Student: The target is the bacterial sporulation protein YabP: MEEKVRVKRPHRLNMEDRKRIDFTGITDVVSFDPVKVVLESDYGHITIKGEGLHVNRLSVEKGELDLDGRVDSVCYSEAGMKNKQDSFMSRLLR

The starting minibinder is: SLERLRRKIIKYVNEGGIKSYFREQIKKGAFADEKDLLQNFSLHARIELRKVKEVLEKMGVSEEEAEEILEEVEEILEEHREEVLEEMQ

Backbone model:
Amino acid sequence: MEEKVRVKRPHRLNMEDRKRIDFTGITDVVSFDPVKVVLESDYGHITIKGEGLHVNRLSVEKGELDLDGRVDSVCYSEAGMKNKQDSFMSRLLR
Amino acid sequence: SLERLRRKIIKYVNEGGIKSYFREQIKKGAFADEKDLLQNFSLHARIELRKVKEVLEKMGVSEEEAEEILEEVEEILEEHREEVLEEMQ
């Protein structure tokens, strides 16, 4: 790994009325569509399911993401437990 | 071989769903204006580039060769962006 030694980014989640959800400590956005968003953080992948999910603000440099829409669930998983990249790679290489 | 992998990647990006996705979302009125469309397009383009980059790394492609392929993918995504923007107008 060529990454420098670093402290894990502090991660926070704030949700208001199931209509807005804000994150800090996001290291990347893995996938995005109006019913499912998958984020990467130092504490695992975060899967947000809902309807009409829409990016209100994004700052990759600050690791901040602000979503609007109806939020149905927020689920944390360890990196690699469910990997869209493995499925993508399989379809690409066929 | 690297050339076969490159062709598969380029075909995927050219035939990929980003244009179809955005055309569908525009029909649904998902974007308030061009700025909103472009912000969301940039996000999806970044996701596509990340996916391609990860495949190239897993397949052991050199950094220099991967960068060349990624630049090619970026050009295609830019063309798609222009097409999608025209359709919103």

Tutor: All structures and outcomes here come from computing and comparing predicted complexes, not from measurement.

Student: The first trial makes Y21R and I47L. Binder Tyr21 rests against target Pro34, and Ile47 covers the target strand from Val29 to Phe32. What happens?

Tutor: Computed binding goes down sharply, and no reliable arrangement of the complex emerges. A charge may suit proline poorly, or leucine's different branching may fit the strand badly; the effects cannot be separated.

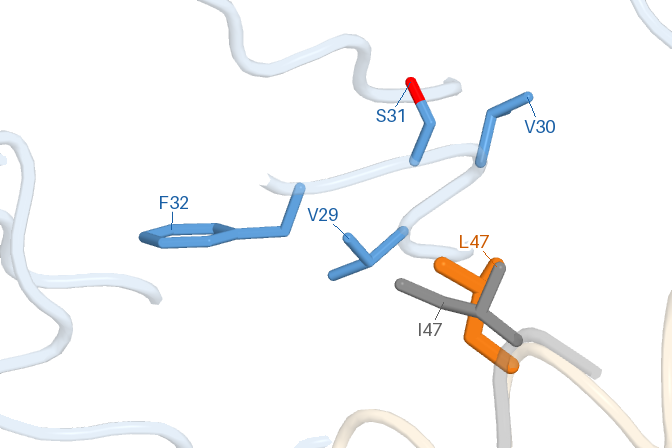
I47L is overlaid on the earlier pose beside target Val29 to Phe32, with the old side chain gray, the new one orange and target residues blue. Dashes in these pictures mark polar contacts in a single prediction; the discussion ignores those that don't recur across predictions.

Student: What about D36S, R46K and V52P? Binder Asp36 hydrogen-bonds to target His54, Arg46 forms a salt bridge with target Asp28 and touches Val60, and Val52 has no consistent partner.

Tutor: Computed binding goes down, leaving the binder's placement uncertain. Proline is a plausible culprit, since it interrupts backbone hydrogen bonding and falls within the third helix, which carries most of the interface.

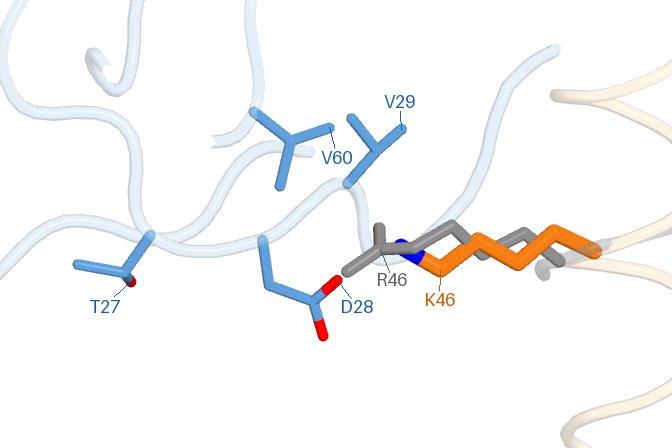
R46K is shown with target Thr27, Asp28, Val29 and Val60.

Student: And Y12M with I47F? Tyr12, in the binder's first helix, lies against target Phe88 and Leu92, while Ile47 covers the target strand.

Tutor: There is a large fall in computed binding, with no dependable pose. Phenylalanine may crowd the strand, and methionine lacks the flat ring that meets the target helix.

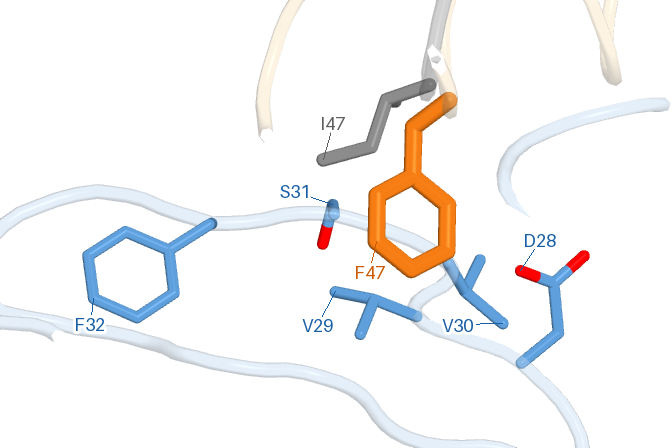
I47F is overlaid on the earlier pose beside target Asp28 to Phe32.

Student: Next come K8Y and F31L. Binder Lys8 hydrogen-bonds to the backbone of target Leu93 and Arg94, and the loop residue Phe31 grazes target His54.

Tutor: Computed binding drops steeply, and the new contacts are unclear. Tyrosine probably cannot mimic lysine's flexible reach to the backbone, though the loop replacement may also matter. The starting sequence remains the working design.

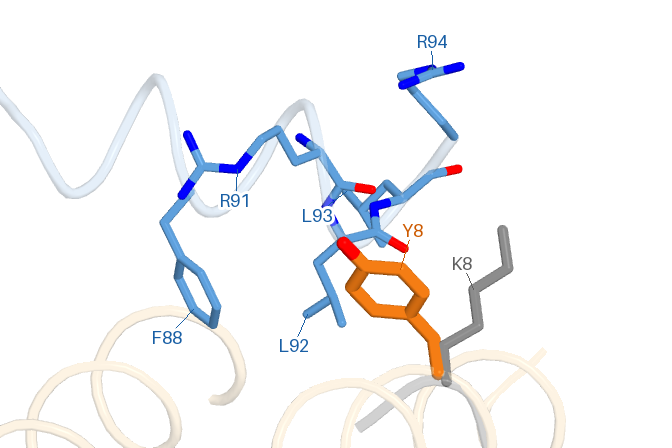
K8Y is overlaid on the earlier pose near target Phe88 and Arg91 to Arg94.

Student: How do A30V and D36V fare? Binder Ala30 only brushes target His54, to which Asp36 hydrogen-bonds.

Tutor: Computed binding goes up, and both enter the working design. Binder Val30 lies against target His54 and hydrogen-bonds to it through its own backbone, while Val36 just skims target Val55 and Asn56. Elsewhere, binder Arg50 gains a hydrogen bond to the backbone of target Val29, which Ile47 stops touching. The larger loop side chain may cover the histidine ring well enough to make the aspartate dispensable.

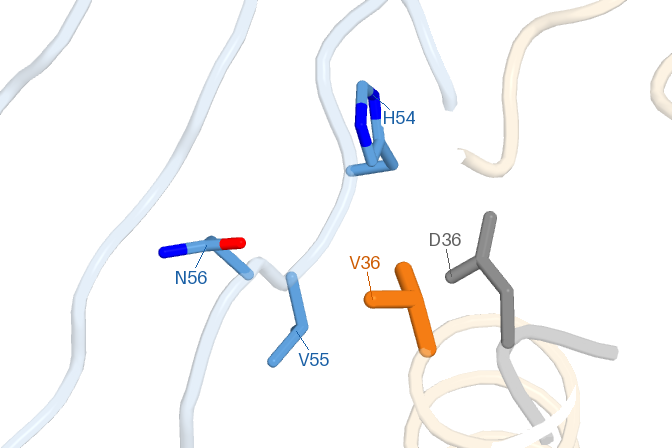
D36V is shown with target His54, Val55 and Asn56.

Student: Then Y12F with L43A? Binder Tyr12 meets target Phe88 and Leu92, and Leu43 sits on target Val29 and Phe32.

Tutor: This pair sends computed binding far down, without a trustworthy pose. Alanine probably leaves a gap over the hydrophobic strand residues, but this trial alone cannot exclude a cost from losing the tyrosine hydroxyl.

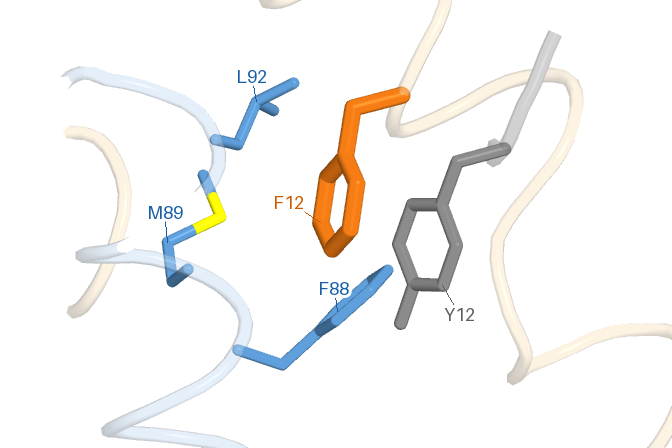
Y12F is shown with target Phe88, Met89 and Leu92.

Student: What of L5H, R46M and R50L? Binder Leu5 and Arg46 lightly touch target Leu93 and Val60, respectively. Arg50 pairs with target Asp28 and bonds to the Val29 backbone.

Tutor: Computed binding goes down heavily, and the binder has no clear placement. Removing both arginines probably leaves the target's acidic Asp28 without a partner, and leucine's side chain cannot donate a hydrogen bond.

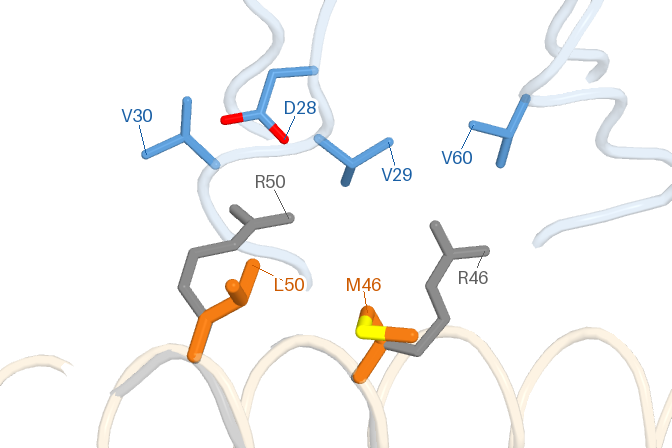
R50L and R46M are overlaid on the earlier pose near target Asp28, Val29, Val30 and Val60.

Student: Now Q39L, L43I and V52I, all in the binder's third helix. Gln39 skims target Val55 through Leu58, Leu43 rests on target Val29 and Phe32, and Val52 makes no lasting contact.

Tutor: Up goes computed binding, and all three are kept. Leu39 settles against target Val55, Arg57 and Leu58, Ile43 meets target Val55 and Leu58, and Ile52 grazes target Phe88. Binder Lys8 and Ile9 also gain packing against target Leu93 and Leu92, respectively. Better nonpolar coverage of this second strand is a likely reason, though no single replacement can take the credit.

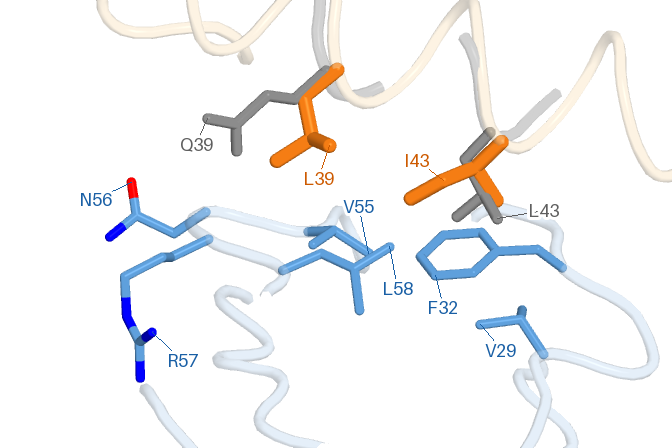
L43I and Q39L are shown with target Val29, Phe32 and Val55 to Leu58.

Student: What follows from F31I and L39S? Binder Phe31 now leans on target His54, and Leu39 covers target Val55, Arg57 and Leu58.

Tutor: They lower computed binding. Ile31 has no stable contact and Ser39 scarcely reaches target Val55, although binder Ile43 picks up target Phe32. Both smaller side chains seem to leave the strand less covered.

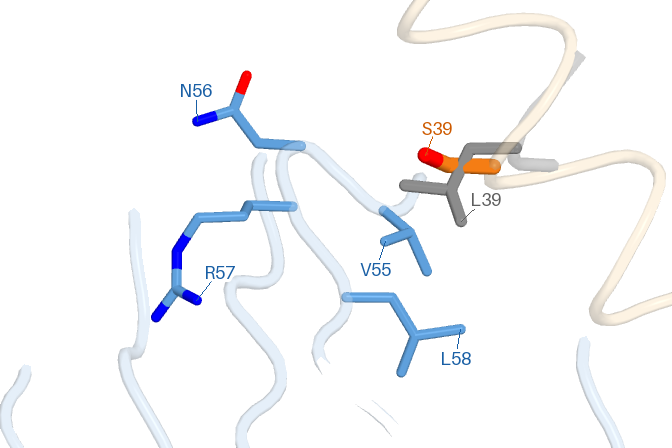
L39S is shown with target Val55 to Leu58.

Student: And Y12F with Y21T? Binder Tyr12 still touches target Phe88 and Leu92, and Tyr21, in the second helix, touches target Pro34.

Tutor: Computed binding rises, so the working design takes both. Phe12 keeps those partners and adds target Arg91, while Thr21 retains Pro34. Binder Asn40 gains target Phe32 and His54, and Ile43 gains Phe32, though binder Val55 loses target Leu92. A purely nonpolar ring may suit the target helix. Since Y12F is tolerated here, L43A looks the likelier cause of that earlier pair's fall.

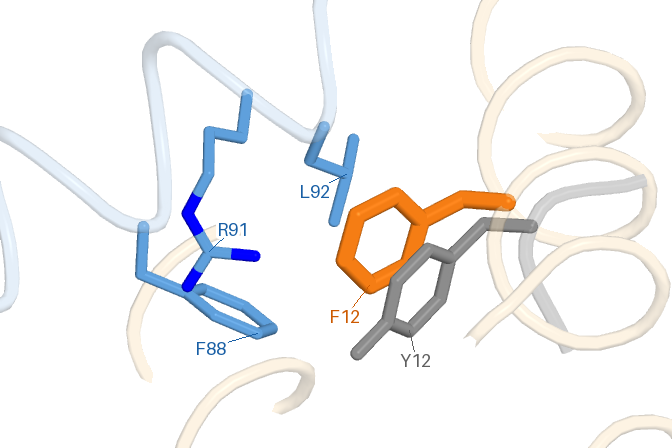
Y12F is shown with target Phe88, Arg91 and Leu92.

Student: Next are H44A and K51L. Binder His44 touches target Phe32 and Asp33 and bonds to the Phe32 backbone. Lys51 lies against target Phe88, with a backbone hydrogen bond to target Gln85.

Tutor: Computed binding goes up, and both are carried forward. Ala44 still meets target Phe32 and Leu51 meets Phe88, but both hydrogen bonds vanish. The contacts alone do not explain the gain; perhaps nonpolar groups cost less to bury beside these rings than histidine and lysine, which must shed water.

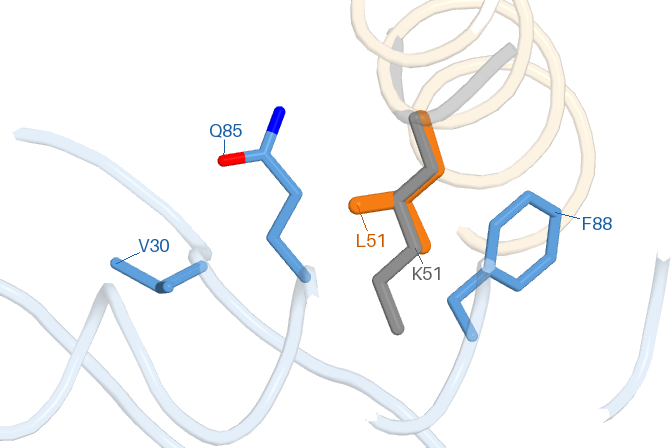
K51L is shown with target Val30, Gln85 and Phe88.

Student: How about N40M and A44F? Binder Asn40 touches target Phe32, His54 and Val55 and bonds to that valine's backbone. Ala44 sits against target Phe32.

Tutor: Computed binding falls a long way, and the binder shifts. Met40 meets target Val29, Phe32 and Leu58, and Phe44 meets target Val29, Val30 and Phe32. Despite other new contacts, binder Thr21 and Gln25 leave target Pro34, and binder Val30 loses its bond to target His54. The added bulk probably forces the surfaces out of register.

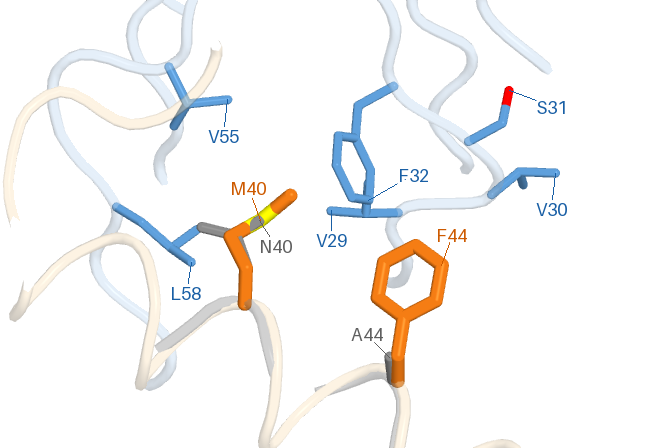
N40M and A44F are shown near target Val29 to Phe32, Val55 and Leu58, with the old binder overlaid on the new pose.

Student: What do F12I and N40F do? Binder Phe12 contacts target Phe88, Arg91 and Leu92, and Asn40 again starts between target Phe32, His54 and Val55.

Tutor: They bring computed binding down severely, with no convincing pose. Both replacements tried at binder position 40 are larger and lack the hydrogen-bonding amide, suggesting that asparagine matters, although neither is tested alone.

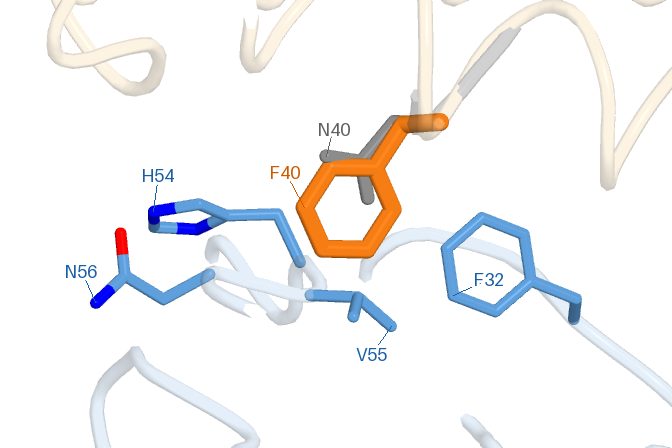
N40F is overlaid on the earlier pose near target Phe32, His54, Val55 and Asn56.

Student: Then I43Q and K58S? Binder Ile43 nestles among target Val29, Phe32, Val55 and Leu58. Lys58 forms a salt bridge with target Asp86 and lies along Met89.

Tutor: The result is a steep decline in computed binding. Gln43 keeps only target Phe32 and Leu58, Ser58 merely brushes target Gln85 and Met89, and binder Ala44 loses Phe32. A polar amide in a hydrophobic patch and a missing salt bridge could both contribute.

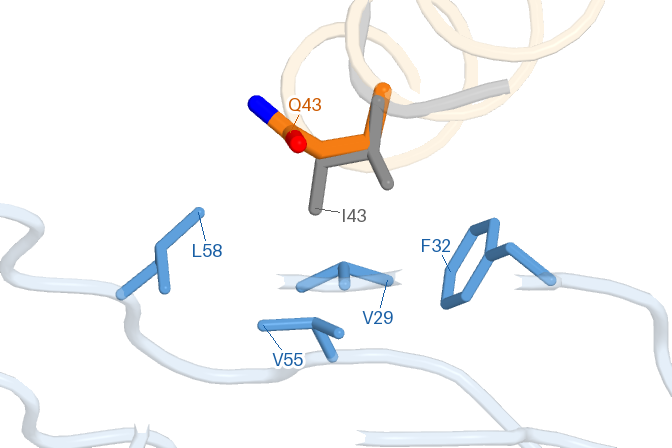
I43Q is shown with target Val29, Phe32, Val55 and Leu58.

Student: What about R50Y with E54N? Binder Arg50 holds target Asp28 and the Val29 backbone, while Glu54 hardly reaches target Gln85.

Tutor: Computed binding goes down. Tyr50 finds no consistent partner, and binder Ala44 loses target Phe32. Asn54 and the backbone of binder Leu51 gain hydrogen bonds to target Gln85, but these apparently cannot make up for arginine's charge pairing and backbone bond.

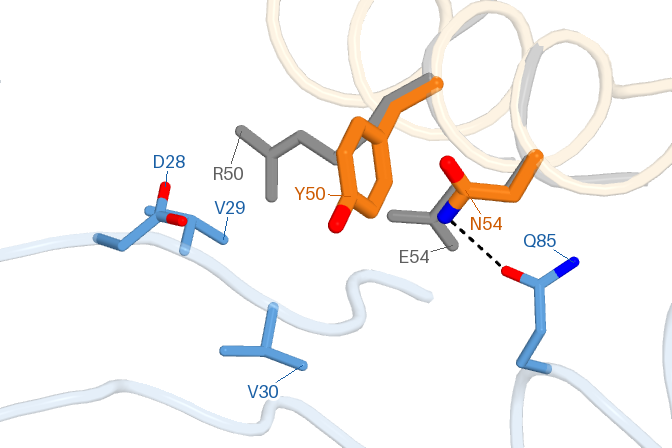
R50Y and E54N are shown with target Asp28, Val29, Val30 and Gln85.

Student: And G17E with L51G? Gly17, in a binder loop, has no regular target contact, and Leu51 rests on target Phe88.

Tutor: Computed binding is essentially unchanged, and the working design stays as it is. Glu17 gains no partner, Gly51 only grazes target Phe88, and binder Ala44 loses target Phe32. Leucine's packing thus seems dispensable, so the earlier gain may owe more to removing lysine or histidine.

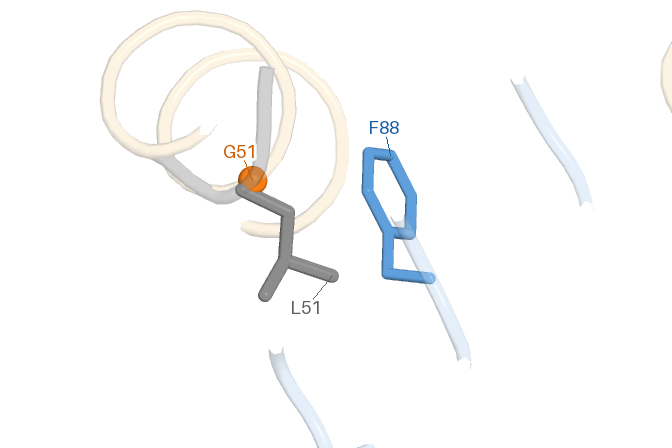
L51G is shown with target Phe88.

Student: How do V30S and F31N turn out? Binder Val30 and Phe31 both lie against target His54, and Val30 adds its backbone hydrogen bond.

Tutor: Computed binding goes down greatly. Neither new residue holds on to the target, while binder Gln25 loses target Pro34 and Ala44 loses target Phe32. Serine has the same backbone groups as valine, so the lost bond suggests that nonpolar side chains help position this loop.

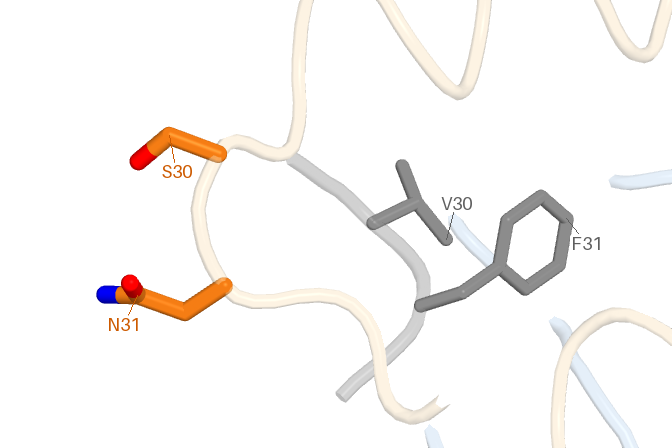
F31N and V30S are shown with the old binder overlaid on the new pose and no target residue near enough to draw.

Student: Which design is best overall?

Tutor: The working design carrying Y12F, Y21T, A30V, D36V, Q39L, L43I, H44A, K51L and V52I. Its computed binding is far above the start's, and its interface is predicted with confidence. Its sequence is: SLERLRRKIIKFVNEGGIKSTFREQIKKGVFADEKVLLLNFSIAARIELRLIKEVLEKMGVSEEEAEEILEEVEEILEEHREEVLEEMQ

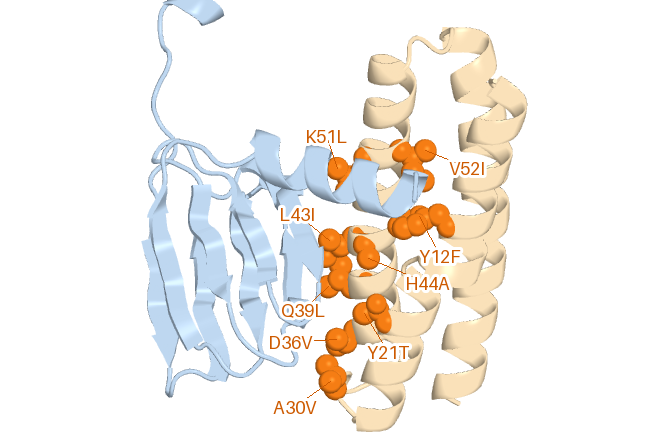
The final complex shows the target in pale blue and the binder in pale orange, with side chains that differ from the start as orange spheres.

Student: So what does this target want from a binder?

Tutor: The predictions favor nonpolar coverage with a few well-placed polar anchors, though the replacements come in groups, so individual preferences are inferences. Over the target strands, they favor aliphatic side chains at binder positions 39, 43 and 47, together covering target Val29, Phe32, Val55 and Leu58. Between these, compact residues seem to fit best: binder Asn40 bonding to the target's Val55 backbone, and Ala44 beside target Phe32. The binder's nonpolar Val30 and Phe31 cover target His54.

On the target helix, they favor an aromatic ring at binder position 12, against target Phe88 and Leu92, with binder Val55 and Met59 extending the hydrophobic surface. Positive side chains supply anchors: binder Arg50 for target Asp28, Lys58 for target Asp86, and Lys8 for the target's Leu93 backbone. Binder position 51 appears tolerant.

The predictions argue against removing those anchors, adding bulk at binder positions 40 and 44, putting small or polar residues at 30, 31, 39 or 43, and placing proline within the third helix.